The starting design was a 93-residue minibinder directed at a flavin reductase from Micromonospora. It lay against a largely helical surface of the target, mostly through its first two helices.

Target sequence: MGDIGHHPERPNWDCPSCRQPWPCPPARVKLGETYGPDRIGLGMYMGALLFAAVAEMPGPNPEDLYQRFVAWTR

Starting design: SRPMQQAAMDFKVKKLIELAKADPKDAKDLANMLLKQFAEEFGPDGIDDFKKVVNDIFDKLLKKASPDARPVVEDLVKDMRKQMDKLVAELLQ

Predicted structure:
Amino acid sequence: MGDIGHHPERPNWDCPSCRQPWPCPPARVKLGETYGPDRIGLGMYMGALLFAAVAEMPGPNPEDLYQRFVAWTR
Amino acid sequence: SRPMQQAAMDFKVKKLIELAKADPKDAKDLANMLLKQFAEEFGPDGIDDFKKVVNDIFDKLLKKASPDARPVVEDLVKDMRKQMDKLVAELLQ
Repeated sequence: MGDIGHHPERPNWDCPSCRQPWPCPPARVKLGETYGPDRIGLGMYMGALLFAAVAEMPGPNPEDLYQRFVAWTR
Repeated sequence: SRPMQQAAMDFKVKKLIELAKADPKDAKDLANMLLKQFAEEFGPDGIDDFKKVVNDIFDKLLKKASPDARPVVEDLVKDMRKQMDKLVAELLQ
């Protein structure tokens, strides 16, 4: 019951449960399970979140945010 | 499932339009990185499916662009189409 899940806290997109940048390892596992073999669907979903994160976090390089949000979905 | 992919695609298009209005260069760069990743995942055997997915994105971008966003979205689609053609050519090699 204490596991609230691993959802990003905006605008920094950190995981409040892990205190790590989201998507944290548990979030990546759950996202992978949700999409199963549908890697394109997962990549498109994470791409949409990337576009939002770039607008909200002006400090990080957009390439670094791509690596964080999308590249791992391969 | 296909219905969930369509709903997620509609959400992605709106967010991409919002980014393109705010920062057209970033929108182009990030969209093109995403296209590269899709081309790699589809592979040479999936070229037709890759083109279908990308052309559906183009259609939705153009359909959902508000009048004020249309010029920047048209420019984005033009750039993404060039990238799609380049990626298809690379997959055929």

On the binder's first helix, Met9, Phe11 and Lys12 covered the target's Met44, Tyr45 and Ala48, while Lys15, Leu16 and Leu19 gathered around target Phe51. On the second, Leu30 rested on the target's Leu50, Phe51, Val54 and Pro62, Met33 lay against target Glu63 and Tyr66, and Gln37 hydrogen-bonded to target Tyr66, Thr73 and the Val70 backbone. Binder Glu40 formed a salt bridge with target Arg74, and binder Phe38, Glu41 and Phe42 met target Ile40.

All structures and outcomes here were computed, not measured in an assay. Each trial was compared with the template, the best design up to that point.

## Trial 1: K15I

Carrying K15I, the binder was predicted to attach less firmly. Lys15 had lain against target Phe51, and although isoleucine would ordinarily suit an aromatic neighbour, the variant could not be placed reliably.

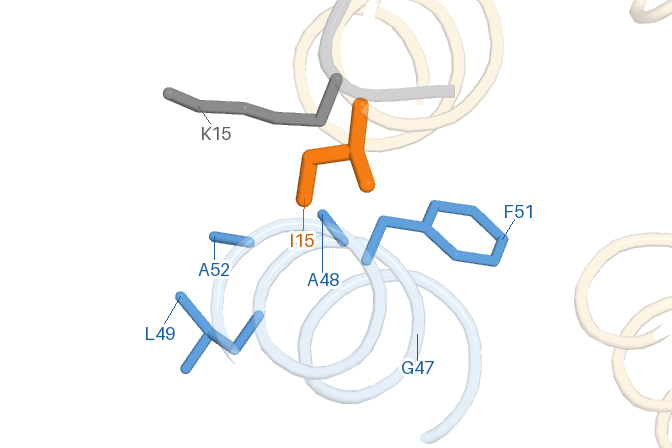
K15I overlaid on the template's pose, with the old side chain gray, the new one orange and target residues, including Ala48 and Phe51, blue. The close-ups each come from a single predicted structure, whose polar contacts are dashed; the text goes by what most predictions agree on, which may be fewer bonds.

## Trial 2: E41I

Against the template, E41I likely lost on predicted binding. Glu41 had touched target Ile40, but pairing that residue with another isoleucine left the binder's position uncertain.

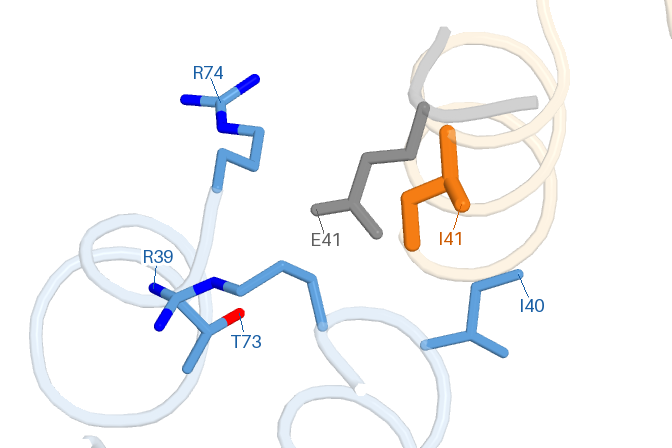
E41I beside target Arg39, Ile40 and Arg74.

## Trial 3: E41F

The binder bearing E41F was expected to stick less well than the template. No dependable arrangement emerged. An aromatic ring had now failed to stand in for glutamate, as had a branched chain, suggesting that charge or polarity mattered here.

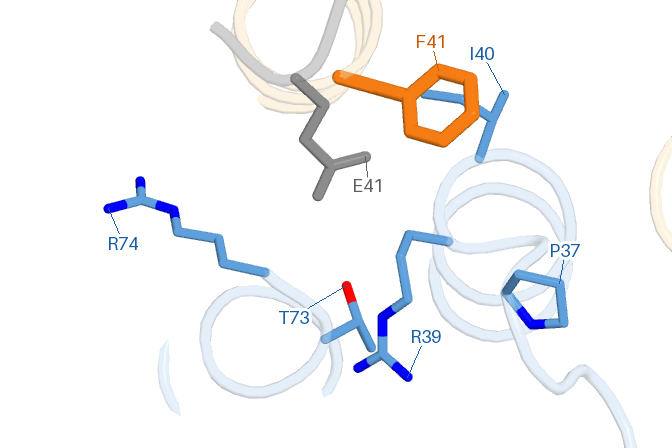
E41F overlaid on the template's pose near target Arg39, Ile40 and Arg74.

## Trial 4: Q5Y

With Q5Y, the binder was modelled as attaching less firmly. Gln5 had only grazed target Asp38 and Gly41. The tyrosine variant had no well-defined placement, so its contacts could not explain the loss.

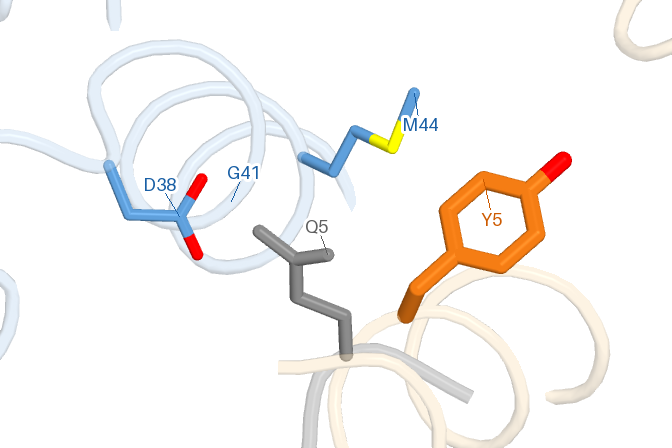
Q5Y with target Asp38, Gly41 and Met44.

## Trial 5: Q37D

Q37D fell behind the template in predicted binding. Gln37 had reached target Tyr66, Thr73 and the Val70 backbone, whereas the variant's contacts were unresolved. Aspartate may have been too short, or its charge too costly to bury.

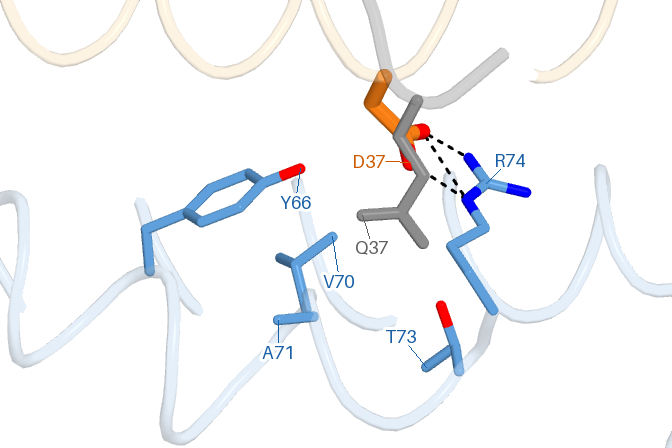
Q37D among target Tyr66, Val70, Thr73 and Arg74.

## Trial 6: K15W

The binder bearing K15W was predicted to hold the target less well than the template did. Tryptophan could in principle stack on target Phe51, the lysine's former partner, but no trustworthy complex supported that idea.

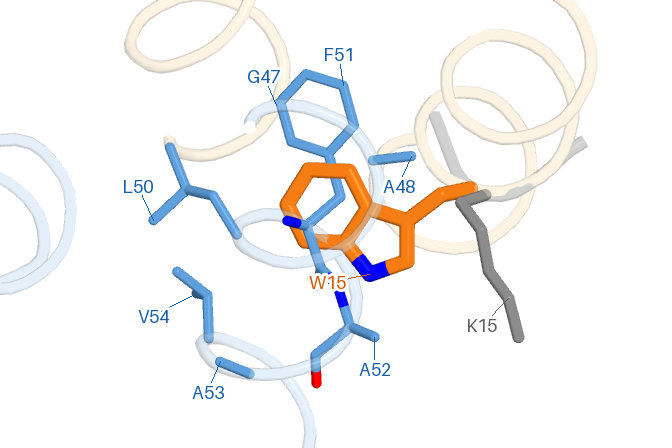
K15W superimposed on the template's pose near target Phe51 and Val54.

## Trial 7: K15L

Carrying K15L, the binder was expected to attach more loosely. Its position over target Phe51 became doubtful. Leucine favours helices more than isoleucine does, so poor helix formation seemed an unlikely common cause.

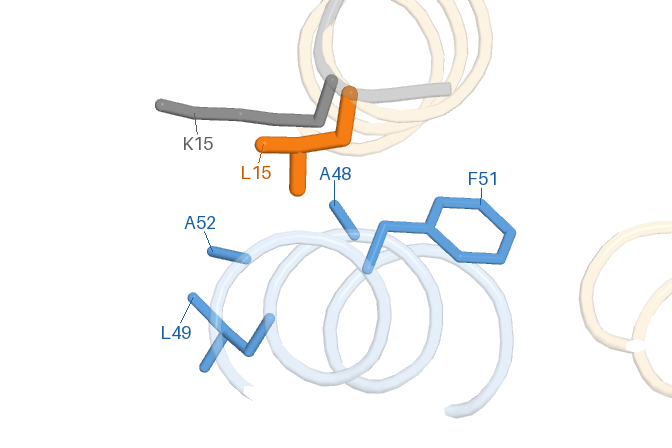
K15L laid onto the template's pose beside target Ala48, Phe51 and Ala52.

## Trial 8: Q37I

Compared with the template, Q37I was predicted to bind more weakly. Isoleucine could not supply glutamine's side-chain hydrogen bonds, and no reliable alternative packing appeared. Its short, branched shape may have fitted poorly beside target Tyr66 and Val70.

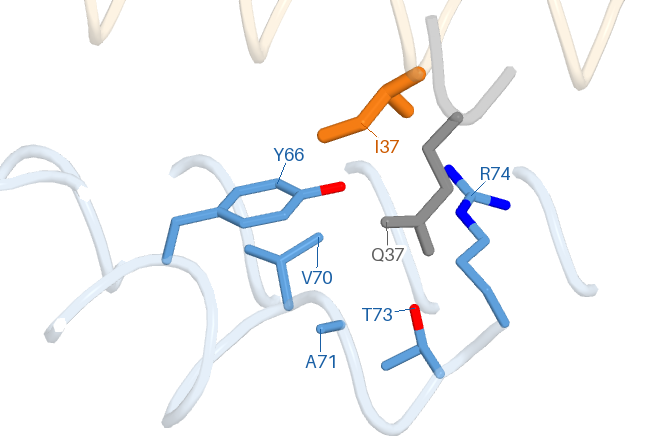
Q37I with target Tyr66, Val70 and Thr73.

## Trial 9: E41L

The binder bearing E41L was computed to stick less well than the template. Like the other variants at this position, it lacked a clear placement. Touching target Ile40 apparently did not make this a site for a hydrophobic residue.

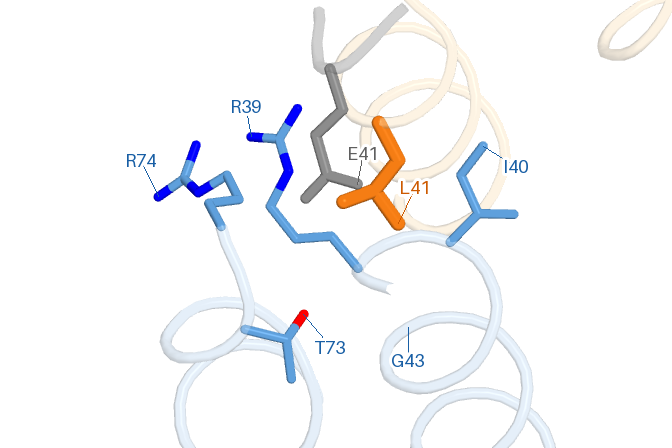
E41L near target Arg39, Ile40 and Gly43.

## Trial 10: K15M

With K15M, predicted attachment weakened. Methionine resembles lysine in length and flexibility, yet it gave no settled arrangement against target Phe51. Every replacement here had removed the charged amino group, which was therefore the plausible missing feature.

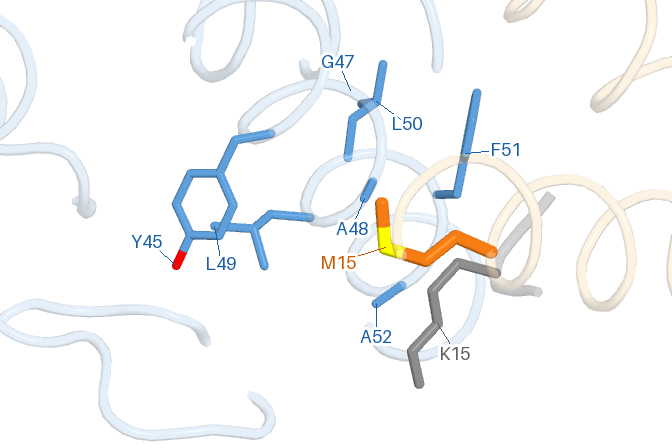
K15M overlaid on the template's pose near target Ala48, Phe51 and Ala52.

## Trial 11: L19W

Against the template, L19W roughly tied on predicted binding. Leu19 had touched target Phe51, whereas tryptophan lay on target Val54 and Pro62. Binder Leu34 gained packing on target Phe51, Tyr66 and Val70, but binder Met33 lost its backbone hydrogen bond to Tyr66, and binder Phe38 left target Ile40. Gains and losses may have cancelled, and the template kept leucine.

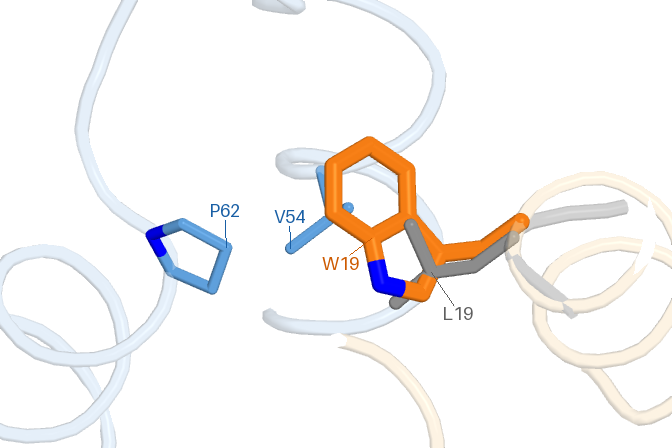
L19W with target Val54 and Pro62, the old binder laid onto the new pose.

## Trial 12: L19E

The binder bearing L19E was predicted to adhere less well than the template. It could not be positioned with confidence. Leucine and tryptophan had both found nonpolar partners, so a carboxylate probably suited the patch around target Phe51 and Val54 poorly.

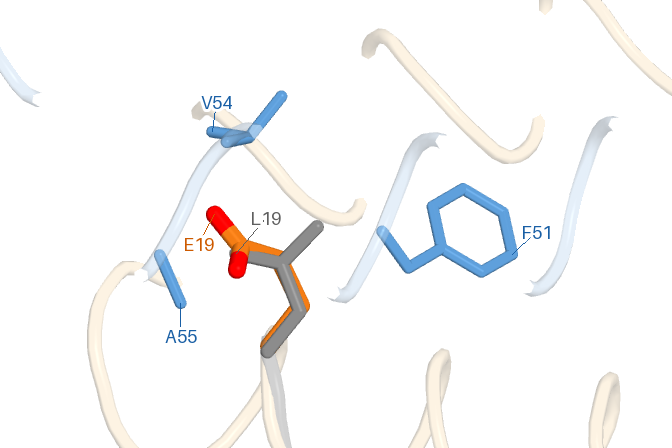
L19E superimposed on the template's pose near target Phe51, Val54 and Ala55.

## Trial 13: D23K

Carrying D23K, the binder was predicted to attach far more firmly. Asp23, in a binder loop, had made no steady contact, but lysine hydrogen-bonded to the backbone of target Val54. Its long side chain ends in a donor suited to a backbone carbonyl, and may thus have anchored the loop.

Binder Leu19 also gained contact with target Ala55, while binder Lys15 shifted from target Phe51 to Ala52 and approached the like-charged target Arg10. This variant became the template.

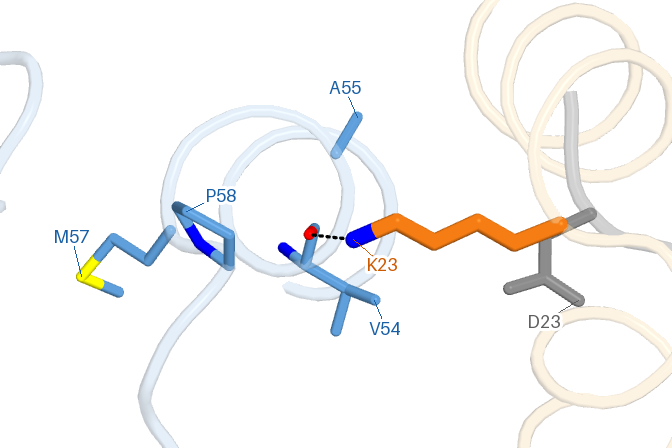
D23K beside target Val54, Ala55, Met57 and Pro58.

## Trial 14: Q37F

Against the new template, Q37F was expected to lose heavily on binding. Phenylalanine packed against target Gly43, Val70 and Arg74, giving up the hydrogen bonds to Tyr66 and Thr73. Target Tyr66 also lost its contact with binder Leu30 and its bond to the binder's Met33 backbone. The rigid ring may have unsettled the second helix, despite added packing by binder Leu34.

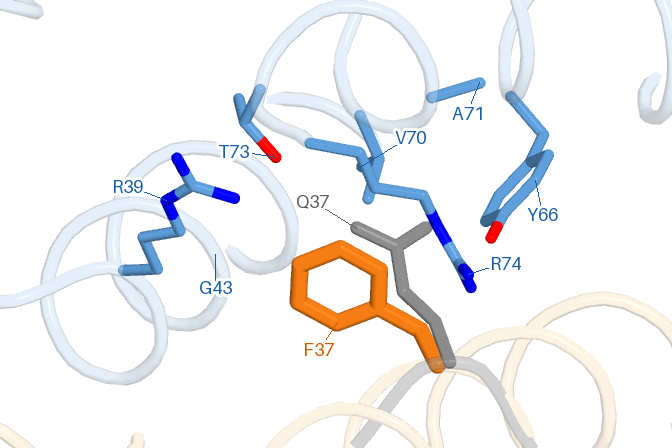
Q37F among target Gly43, Tyr66, Val70 and Arg74.

## Trial 15: K12F

The binder bearing K12F was expected to stick better than the template. Lys12 had rested on target Ala48, whereas phenylalanine spanned target Met44, Gly47 and Phe51. Glycine leaves room on a helix surface, and the ring plausibly filled that hollow between nonpolar side chains.

Binder Met4 gained contact with target Tyr35, and binder Ala8 with target Gly41 and Tyr45. Binder Lys15 left target Arg10, perhaps easing repulsion, although the contacts with target Ala52 and Ala55 were lost. K12F joined D23K in the template.

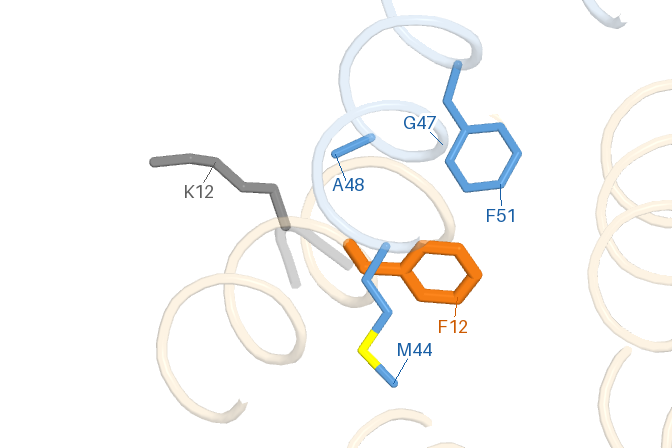
K12F with target Met44, Gly47, Ala48 and Phe51.

## Trial 16: Q37M

Carrying Q37M, the binder was modelled as attaching about as firmly as the template. Methionine lay against target Val70 and Arg74 without glutamine's hydrogen bonds, and binder Met33 lost its bond to target Tyr66. Those bonds thus seemed dispensable in this template. A long, flexible, neutral side chain may have been what aspartate, isoleucine and phenylalanine failed to provide. Gln37 was retained.

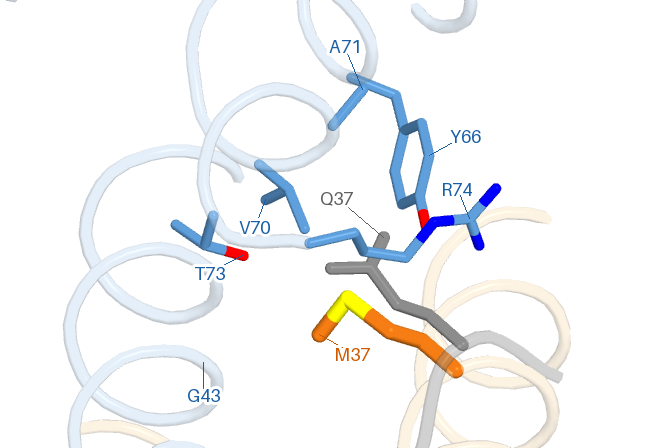
Q37M near target Tyr66, Val70, Thr73 and Arg74.

## Trial 17: M4V

Against the template, M4V came out roughly level in predicted binding. Met4 had lain on target Thr34 and Tyr35, while the shorter valine only brushed Tyr35. Binder Ala8 lost target Tyr45, and binder Glu41 gained target Arg74. Packing at this end of the helix appeared to matter little, and Met4 stayed.

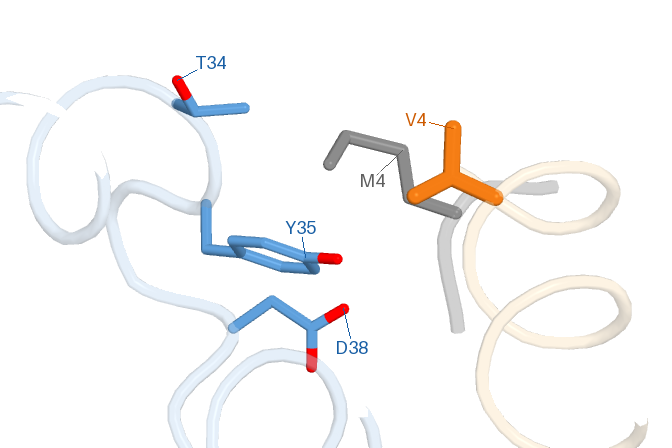
M4V beside target Thr34, Tyr35 and Asp38.

## The resulting design

The best design overall carried K12F/D23K. Its predicted binding was far better than that of the start, and its interface was modelled with confidence.

Final design: SRPMQQAAMDFFVKKLIELAKAKPKDAKDLANMLLKQFAEEFGPDGIDDFKKVVNDIFDKLLKKASPDARPVVEDLVKDMRKQMDKLVAELLQ

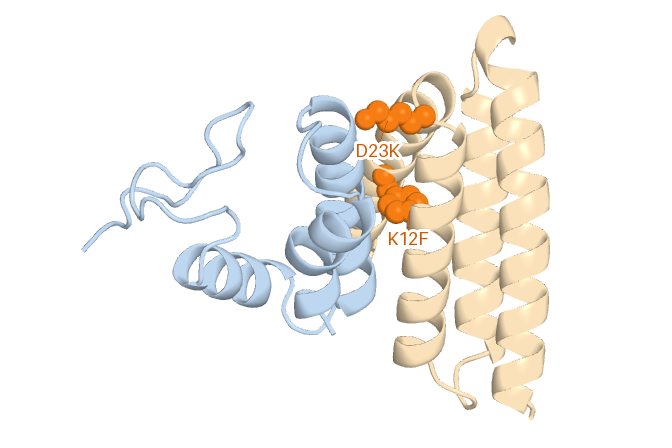
The whole final complex, with the target pale blue, the binder pale orange and the K12F/D23K side chains as orange spheres.

The predictions favoured a nonpolar centre on this target. Binder position 12 did better with an aromatic ring over target Met44, Gly47 and Phe51. Binder Leu16, Leu19, Leu30 and Leu34 surrounded the same Phe51, and binder Phe38 and Phe42 covered target Ile40. Of these supporting residues only Leu19 was varied, and it tolerated tryptophan but not glutamate.

Around that centre, the predictions favoured charged binder residues: Lys23 reaching the backbone of target Val54, Lys15 beside target Ala48 and Phe51, and Glu41, which formed a salt bridge with target Arg39 in the final complex. Binder position 37 suited glutamine or methionine, and position 4 accepted methionine or valine.

The predictions disfavoured tyrosine at binder position 5, aspartate at 23, and short, branched or aromatic side chains at 37. They also argued against making positions 15 and 41 hydrophobic merely because their neighbours on the target were nonpolar.